Q: The target is a bacterial DUF4143 domain-containing protein, possibly just one domain of it, and the binder is a 67-residue minibinder.

Target sequence: MLENLYMIFRIYPFGVPKIRTVKKEAKHYHFDWTVIKDTGNRFENLMACHLLKWCFFMQDTYGREIELRYFRDIDKREVDFVITEDSKPIYFIECKKSGQKINRPLYYLKTRFPDARAVQVVLEKDIDLVSKDDIRVCSAHIFLAEFV

Starting binder: MSNLERFLEMFSEEERAVVRAALNGDPSSVPEEYRASYEALMSGRSPSLARILELAQFVAIIDRIEQ

Here is the predicted structure of the unmutated complex.
Amino acid sequence: MLENLYMIFRIYPFGVPKIRTVKKEAKHYHFDWTVIKDTGNRFENLMACHLLKWCFFMQDTYGREIELRYFRDIDKREVDFVITEDSKPIYFIECKKSGQKINRPLYYLKTRFPDARAVQVVLEKDIDLVSKDDIRVCSAHIFLAEFV
Amino acid sequence: MSNLERFLEMFSEEERAVVRAALNGDPSSVPEEYRASYEALMSGRSPSLARILELAQFVAIIDRIEQ
């Protein structure tokens, strides 16, 4: 079921009636992120592992229906992760190496779901700022401490 | 300064010392006043320290991504 050299997990698209997203295509991530060579893909996979564990922790400990999804619509806008609670988005999270340019689909989602937190998590150190459009750009070491 | 050091600076002196000792496998580095906390972590009796340790291990890995 899960245990092999290439143990993977899947996350599914976030969708609501007002946004036409890709159908049931899953994104695949590795439980063992060390097999990934590309720096950007490795960082994204590390974040997927952490966020999934946090979702299960919240489910198991507090009974909260928190799920990890991703966003991709038919217009090819993509955001790496969506965290939902009771099917409502509470986080939109994009992983990038740097914070110099905010991923444009984060603006799209933030406009449509202003109550959700939109965050670009970056490898670049010592970044924690909020844009005028209420999108946070935050170094991984800062962002992860908030999930303790 | 590493991501790990930056991460640990967000926690108390006790939490930092205990988690560092666990990461390094060096229980002798734990100040005597924090020994009970270290023992609680290593015996599975401190969920909060265990979560910090788990995240610290993850953050330490981020430091290696850029190599």

What is the site like?

A: It is mostly helical. Hydrophobic target residues such as Trp33, Leu46, Leu144, Phe147 and the terminal Val148 lie alongside the charged Lys53, Lys125 and Asp126. The binder meets them mainly with its first and fourth helices. Every effect described here rests on a computed assessment of a predicted interface, so neither structures nor outcomes are measured.

Q: Take the best design so far as the baseline for each variant. What does I52T do in the binder's fourth helix?

A: It comes out behind in the prediction. Ile52 rests against the target's Val148, whereas the threonine variant cannot be placed reliably. A smaller, more polar side chain probably suits that hydrophobic neighbour less well.

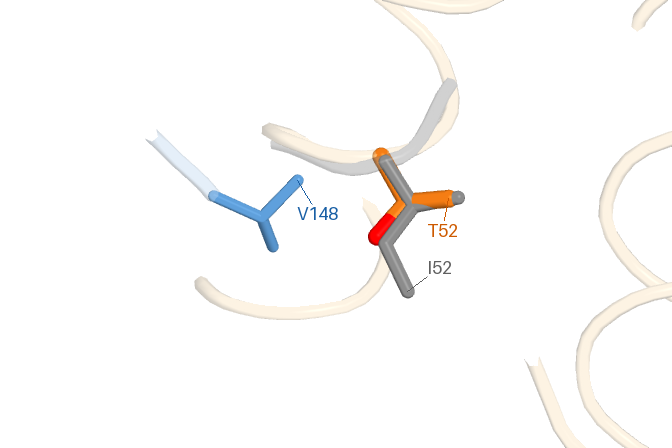
I52T is overlaid on the baseline pose near target Val148, with the old side chain gray, the new one orange and the target's residues blue. The close-ups each come from a single predicted structure, whose polar contacts are dashed; the text follows the consensus of the predictions, so the two can differ.

Q: And R51Q, next door?

A: This also falls behind. Arg51 lies against the target's Phe57 and Val148 and hydrogen-bonds to the backbone of Phe147. Glutamine, shorter and uncharged, may be unable to do both jobs, though its pose is too uncertain to tell.

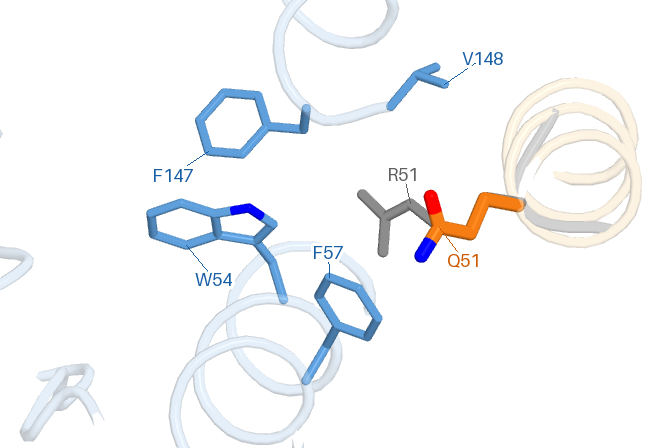
R51Q is superimposed on the baseline pose beside target Trp54, Phe57, Phe147 and Val148.

Q: What about E66H, at the end of that helix?

A: The prediction puts it behind. Glu66 forms a salt bridge with the target's Lys125, and with histidine no dependable pose emerges. Losing the negative charge is the likely cause.

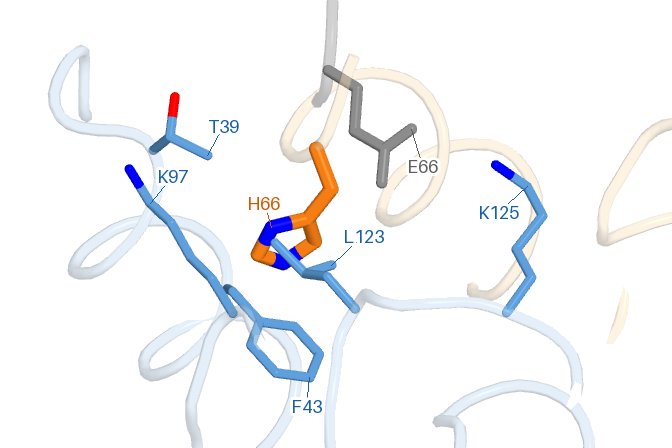
E66H is laid onto the baseline pose near target Phe43, Leu123 and Lys125.

Q: How does F58W fare, midway along the helix?

A: It comes out behind. Phe58 nestles among the target's Leu46, Met47, His50 and Leu144. The variant has no clear placement, perhaps because tryptophan's double ring is too large for that space.

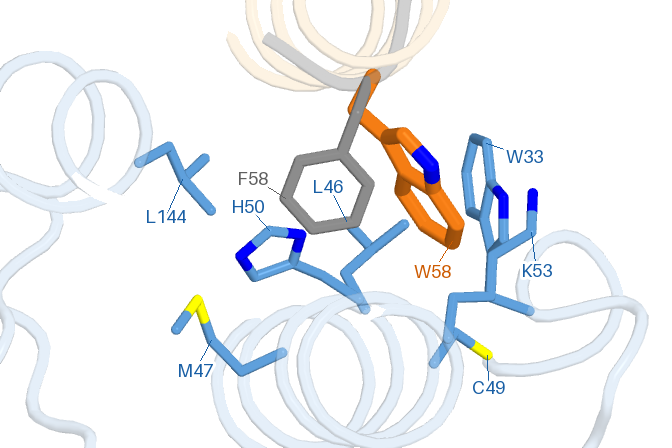
F58W is overlaid on the baseline pose among target Leu46, Met47, His50 and Leu144.

Q: What happens with R64I, in the same helix?

A: It trails the baseline, which is still the starting design. Arg64 only grazes the target's Trp33, yet the isoleucine variant has no trustworthy pose. The contacts don't explain this result.

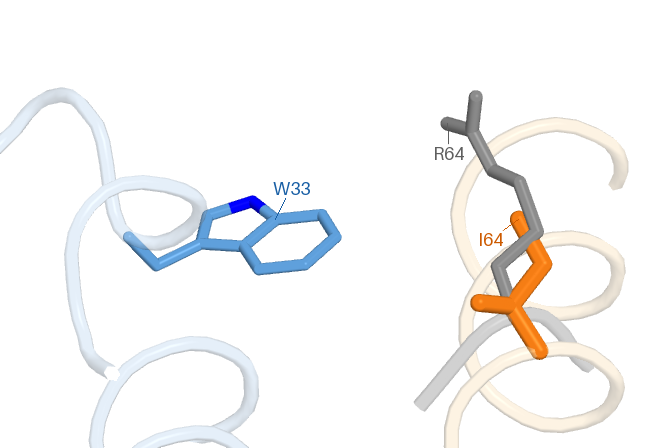
R64I is shown beside target Trp33.

Q: And S48R, early in the fourth helix?

A: That comes out far ahead in the prediction and becomes the baseline. Ser48 has no consistent contact with the target, while Arg48 reaches Val148, and the binder's Leu55 gains contact with target Phe147. Arginine's long hydrocarbon stem may help cover the end of the target chain.

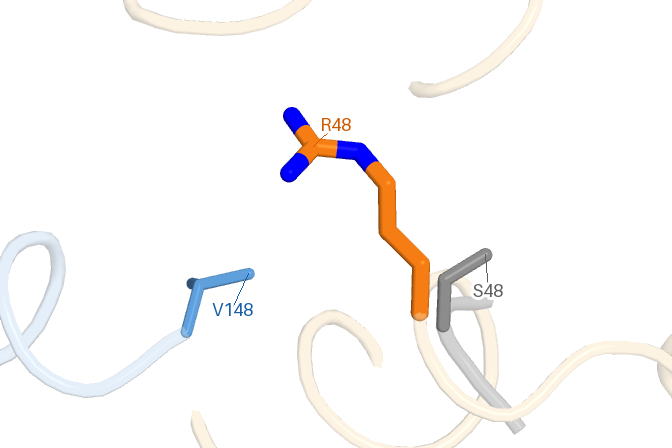
S48R is shown with target Val148.

Q: With Arg48 carried forward, what does L55D do further along the helix?

A: It lands far behind. Leu55 sits against the target's Phe147 and Val148, and with aspartate the binder's position becomes uncertain. Burying a charge among hydrophobic side chains is generally costly, which probably applies here.

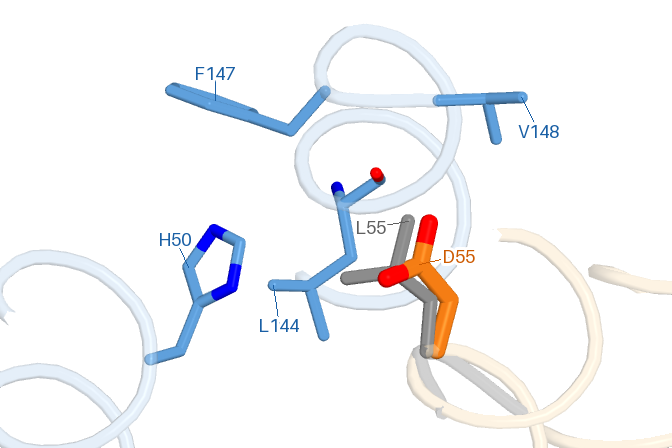
L55D is superimposed on the baseline pose near target His50, Leu144, Phe147 and Val148.

Q: And L55I, at the same position?

A: This one comes out ahead and is kept. Ile55 retains leucine's contacts with the target's Phe147 and Val148 and adds His50 and Leu144. Meanwhile, the binder's Phe7 trades target His141 for Val148. Isoleucine branches closer to the backbone, a shape that seems to fit this patch better.

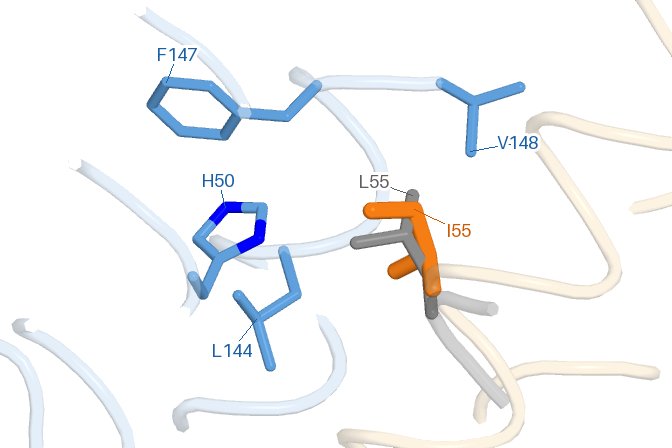
L55I appears among target His50, Leu144, Phe147 and Val148.

Q: What about F7V, in the binder's first helix?

A: The prediction places it far behind. Phe7 touches the target's Ala145 and Val148, but Val7 meets His141 instead. The binder shifts, making new contacts elsewhere, while its Arg6 stops resting against target Lys125 and Asp126. The large ring may be what keeps this helix seated.

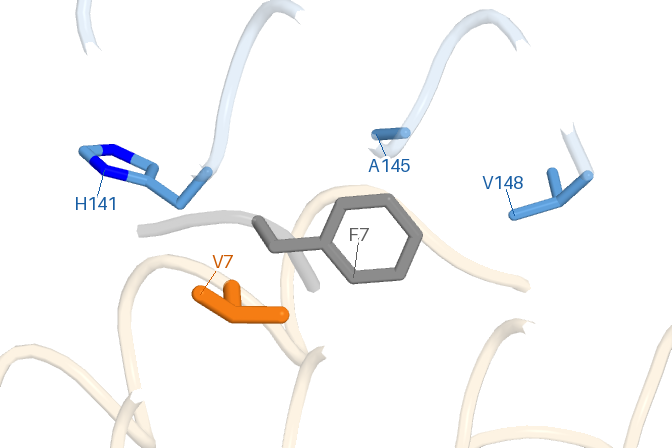
F7V is shown with target His141, Ala145 and Val148.

Q: Back in the fourth helix, how does E54M do?

A: It drops far behind. Glu54 makes a salt bridge with the target's Lys53; methionine still touches that lysine but cannot pair with its charge. The binder's Arg51 also swaps its hydrogen bond to the backbone of target Phe147 for one to target Tyr62. Both changes may contribute.

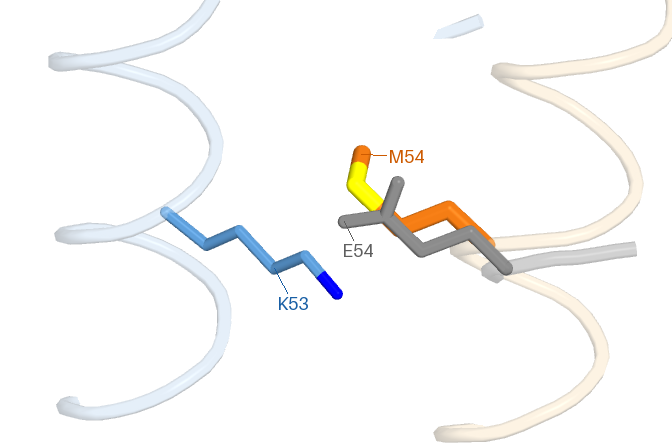
E54M appears next to target Lys53.

Q: What does I61A do, two turns further on?

A: It comes out ahead, joining S48R and L55I in the baseline. Ala61 touches the target's Trp33 and Leu46, just as isoleucine does. The binder's Ile62 and Ile65 gain contacts with target Ala140 and Phe43 respectively, although its Ile52 leaves Val148. A smaller side chain plausibly lets this end of the helix settle closer.

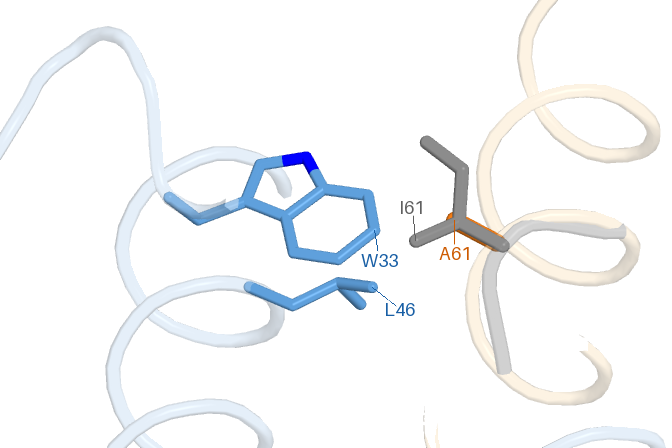
I61A is shown against target Trp33 and Leu46.

Q: And F7I, in the first helix?

A: That variant finishes far behind. Ile7 keeps the target's Ala145 but exchanges Val148 for His141. Despite gains elsewhere, the binder's Ala61 and Ile62 lose target Leu46, and Ile62 also loses Ala140. Together with the valine result, this suggests that position 7 needs phenylalanine's reach or flat shape as well as its hydrophobicity.

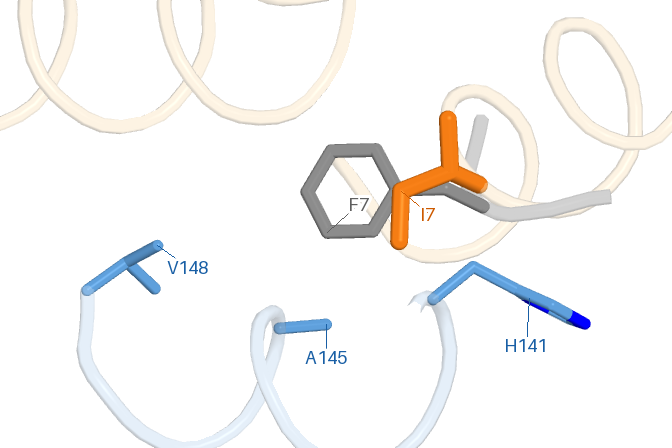
F7I appears beside target His141, Ala145 and Val148.

Q: What about I65W, near the end of the fourth helix?

A: It comes out far behind in the prediction. Trp65 keeps isoleucine's contacts with the target's Arg42, Phe43, Leu46 and Leu123 and adds Trp33. Some other contacts form too, but the binder's Arg6, Phe7 and Phe58 lose their packing against target Lys125, Val148 and Cys49 respectively. The extra bulk may disturb the fit across the interface.

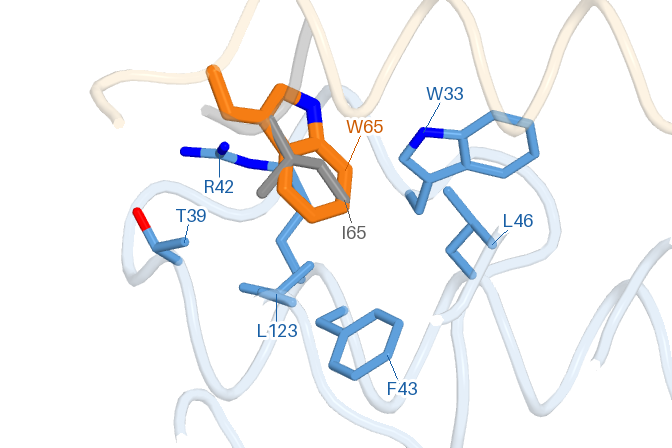
I65W is shown among target Trp33, Arg42, Phe43, Leu46 and Leu123.

Q: How does I55V compare with the baseline?

A: The two come out about level, so Ile55 stays. Valine holds on to the target's Leu144 and Val148 but not Phe147, and the binder's Met10 and Ile62 lose target Ala145 and Ala140 respectively. Valine also branches next to the backbone, so that shape may matter more here than length.

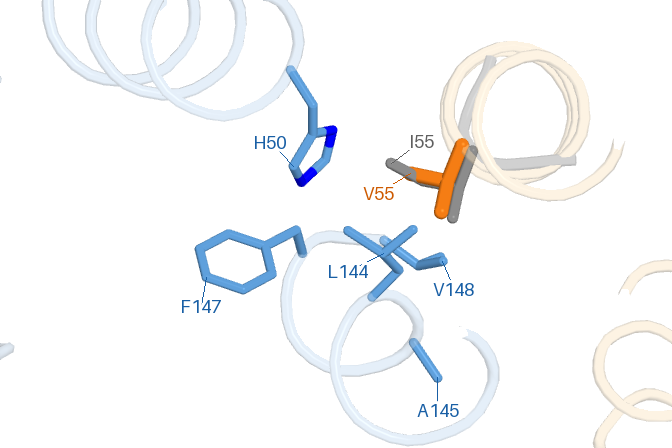
I55V appears with target His50, Leu144, Phe147 and Val148.

Q: And F11V, in the loop after the first helix?

A: This mutation puts the design behind. Phe11 leans on the target's Val148, while Val11 makes no lasting contact, presumably because it is too short. The binder's Ile52 regains Val148, but its Ala61 loses target Leu46.

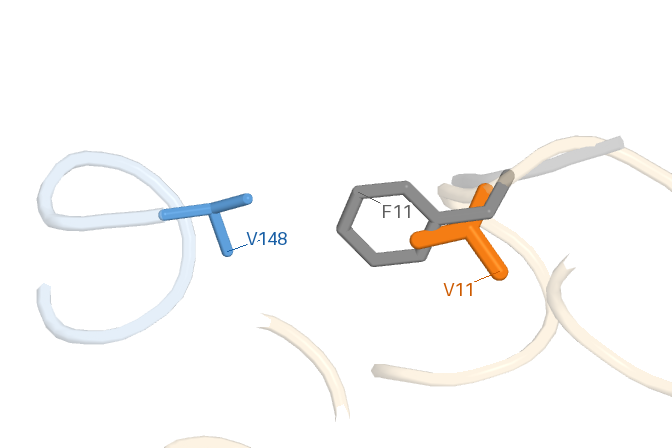
F11V is shown near target Val148.

Q: What does I52W do in the fourth helix?

A: It falls far behind. Ile52 only brushes the target's Val148 in this baseline, and the tryptophan variant cannot be positioned with any certainty. So light a contact explains little, though a bulky ring might crowd the interface or the binder's own helices.

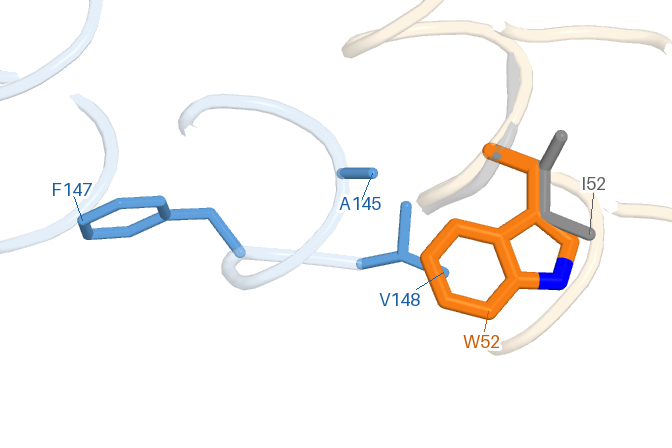
I52W is laid onto the baseline pose near target Ala145, Phe147 and Val148.

Q: Which design is best overall?

A: The one carrying S48R, L55I and I61A. It comes out far ahead of the start, and its interface is predicted with confidence. Arg48 is not among its steady contacts, so the reason for that mutation's large gain remains uncertain.

Final binder: MSNLERFLEMFSEEERAVVRAALNGDPSSVPEEYRASYEALMSGRSPRLARILEIAQFVAAIDRIEQ

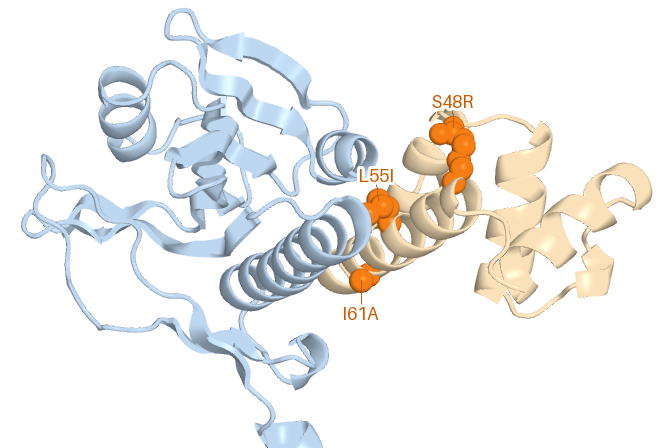
The whole final complex shows the target in pale blue and the binder in pale orange, with side chains that differ from the start as orange spheres.

Q: So what does this target want from a binder?

A: The predictions favor a closely fitted hydrophobic face on the binder's fourth helix. That means isoleucine or valine at 55 against target Leu144 and Val148, then phenylalanine at 58, a small alanine at 61 and isoleucine at 65 around target Leu46. They also favor phenylalanines at binder positions 7 and 11, both reaching target Val148, along with isoleucine at 52 and, for less clear reasons, arginines at 48 and 64.

Among polar contacts, they favor the binder's Glu54 and Glu66 opposite target Lys53 and Lys125, and its Arg51 hydrogen-bonded to the backbone of target Phe147. The changes to avoid, by these predictions, are removing those charges, putting aspartate at 55 or threonine at 52, shrinking the rings at 7 and 11, and introducing tryptophan at 52, 58 or 65.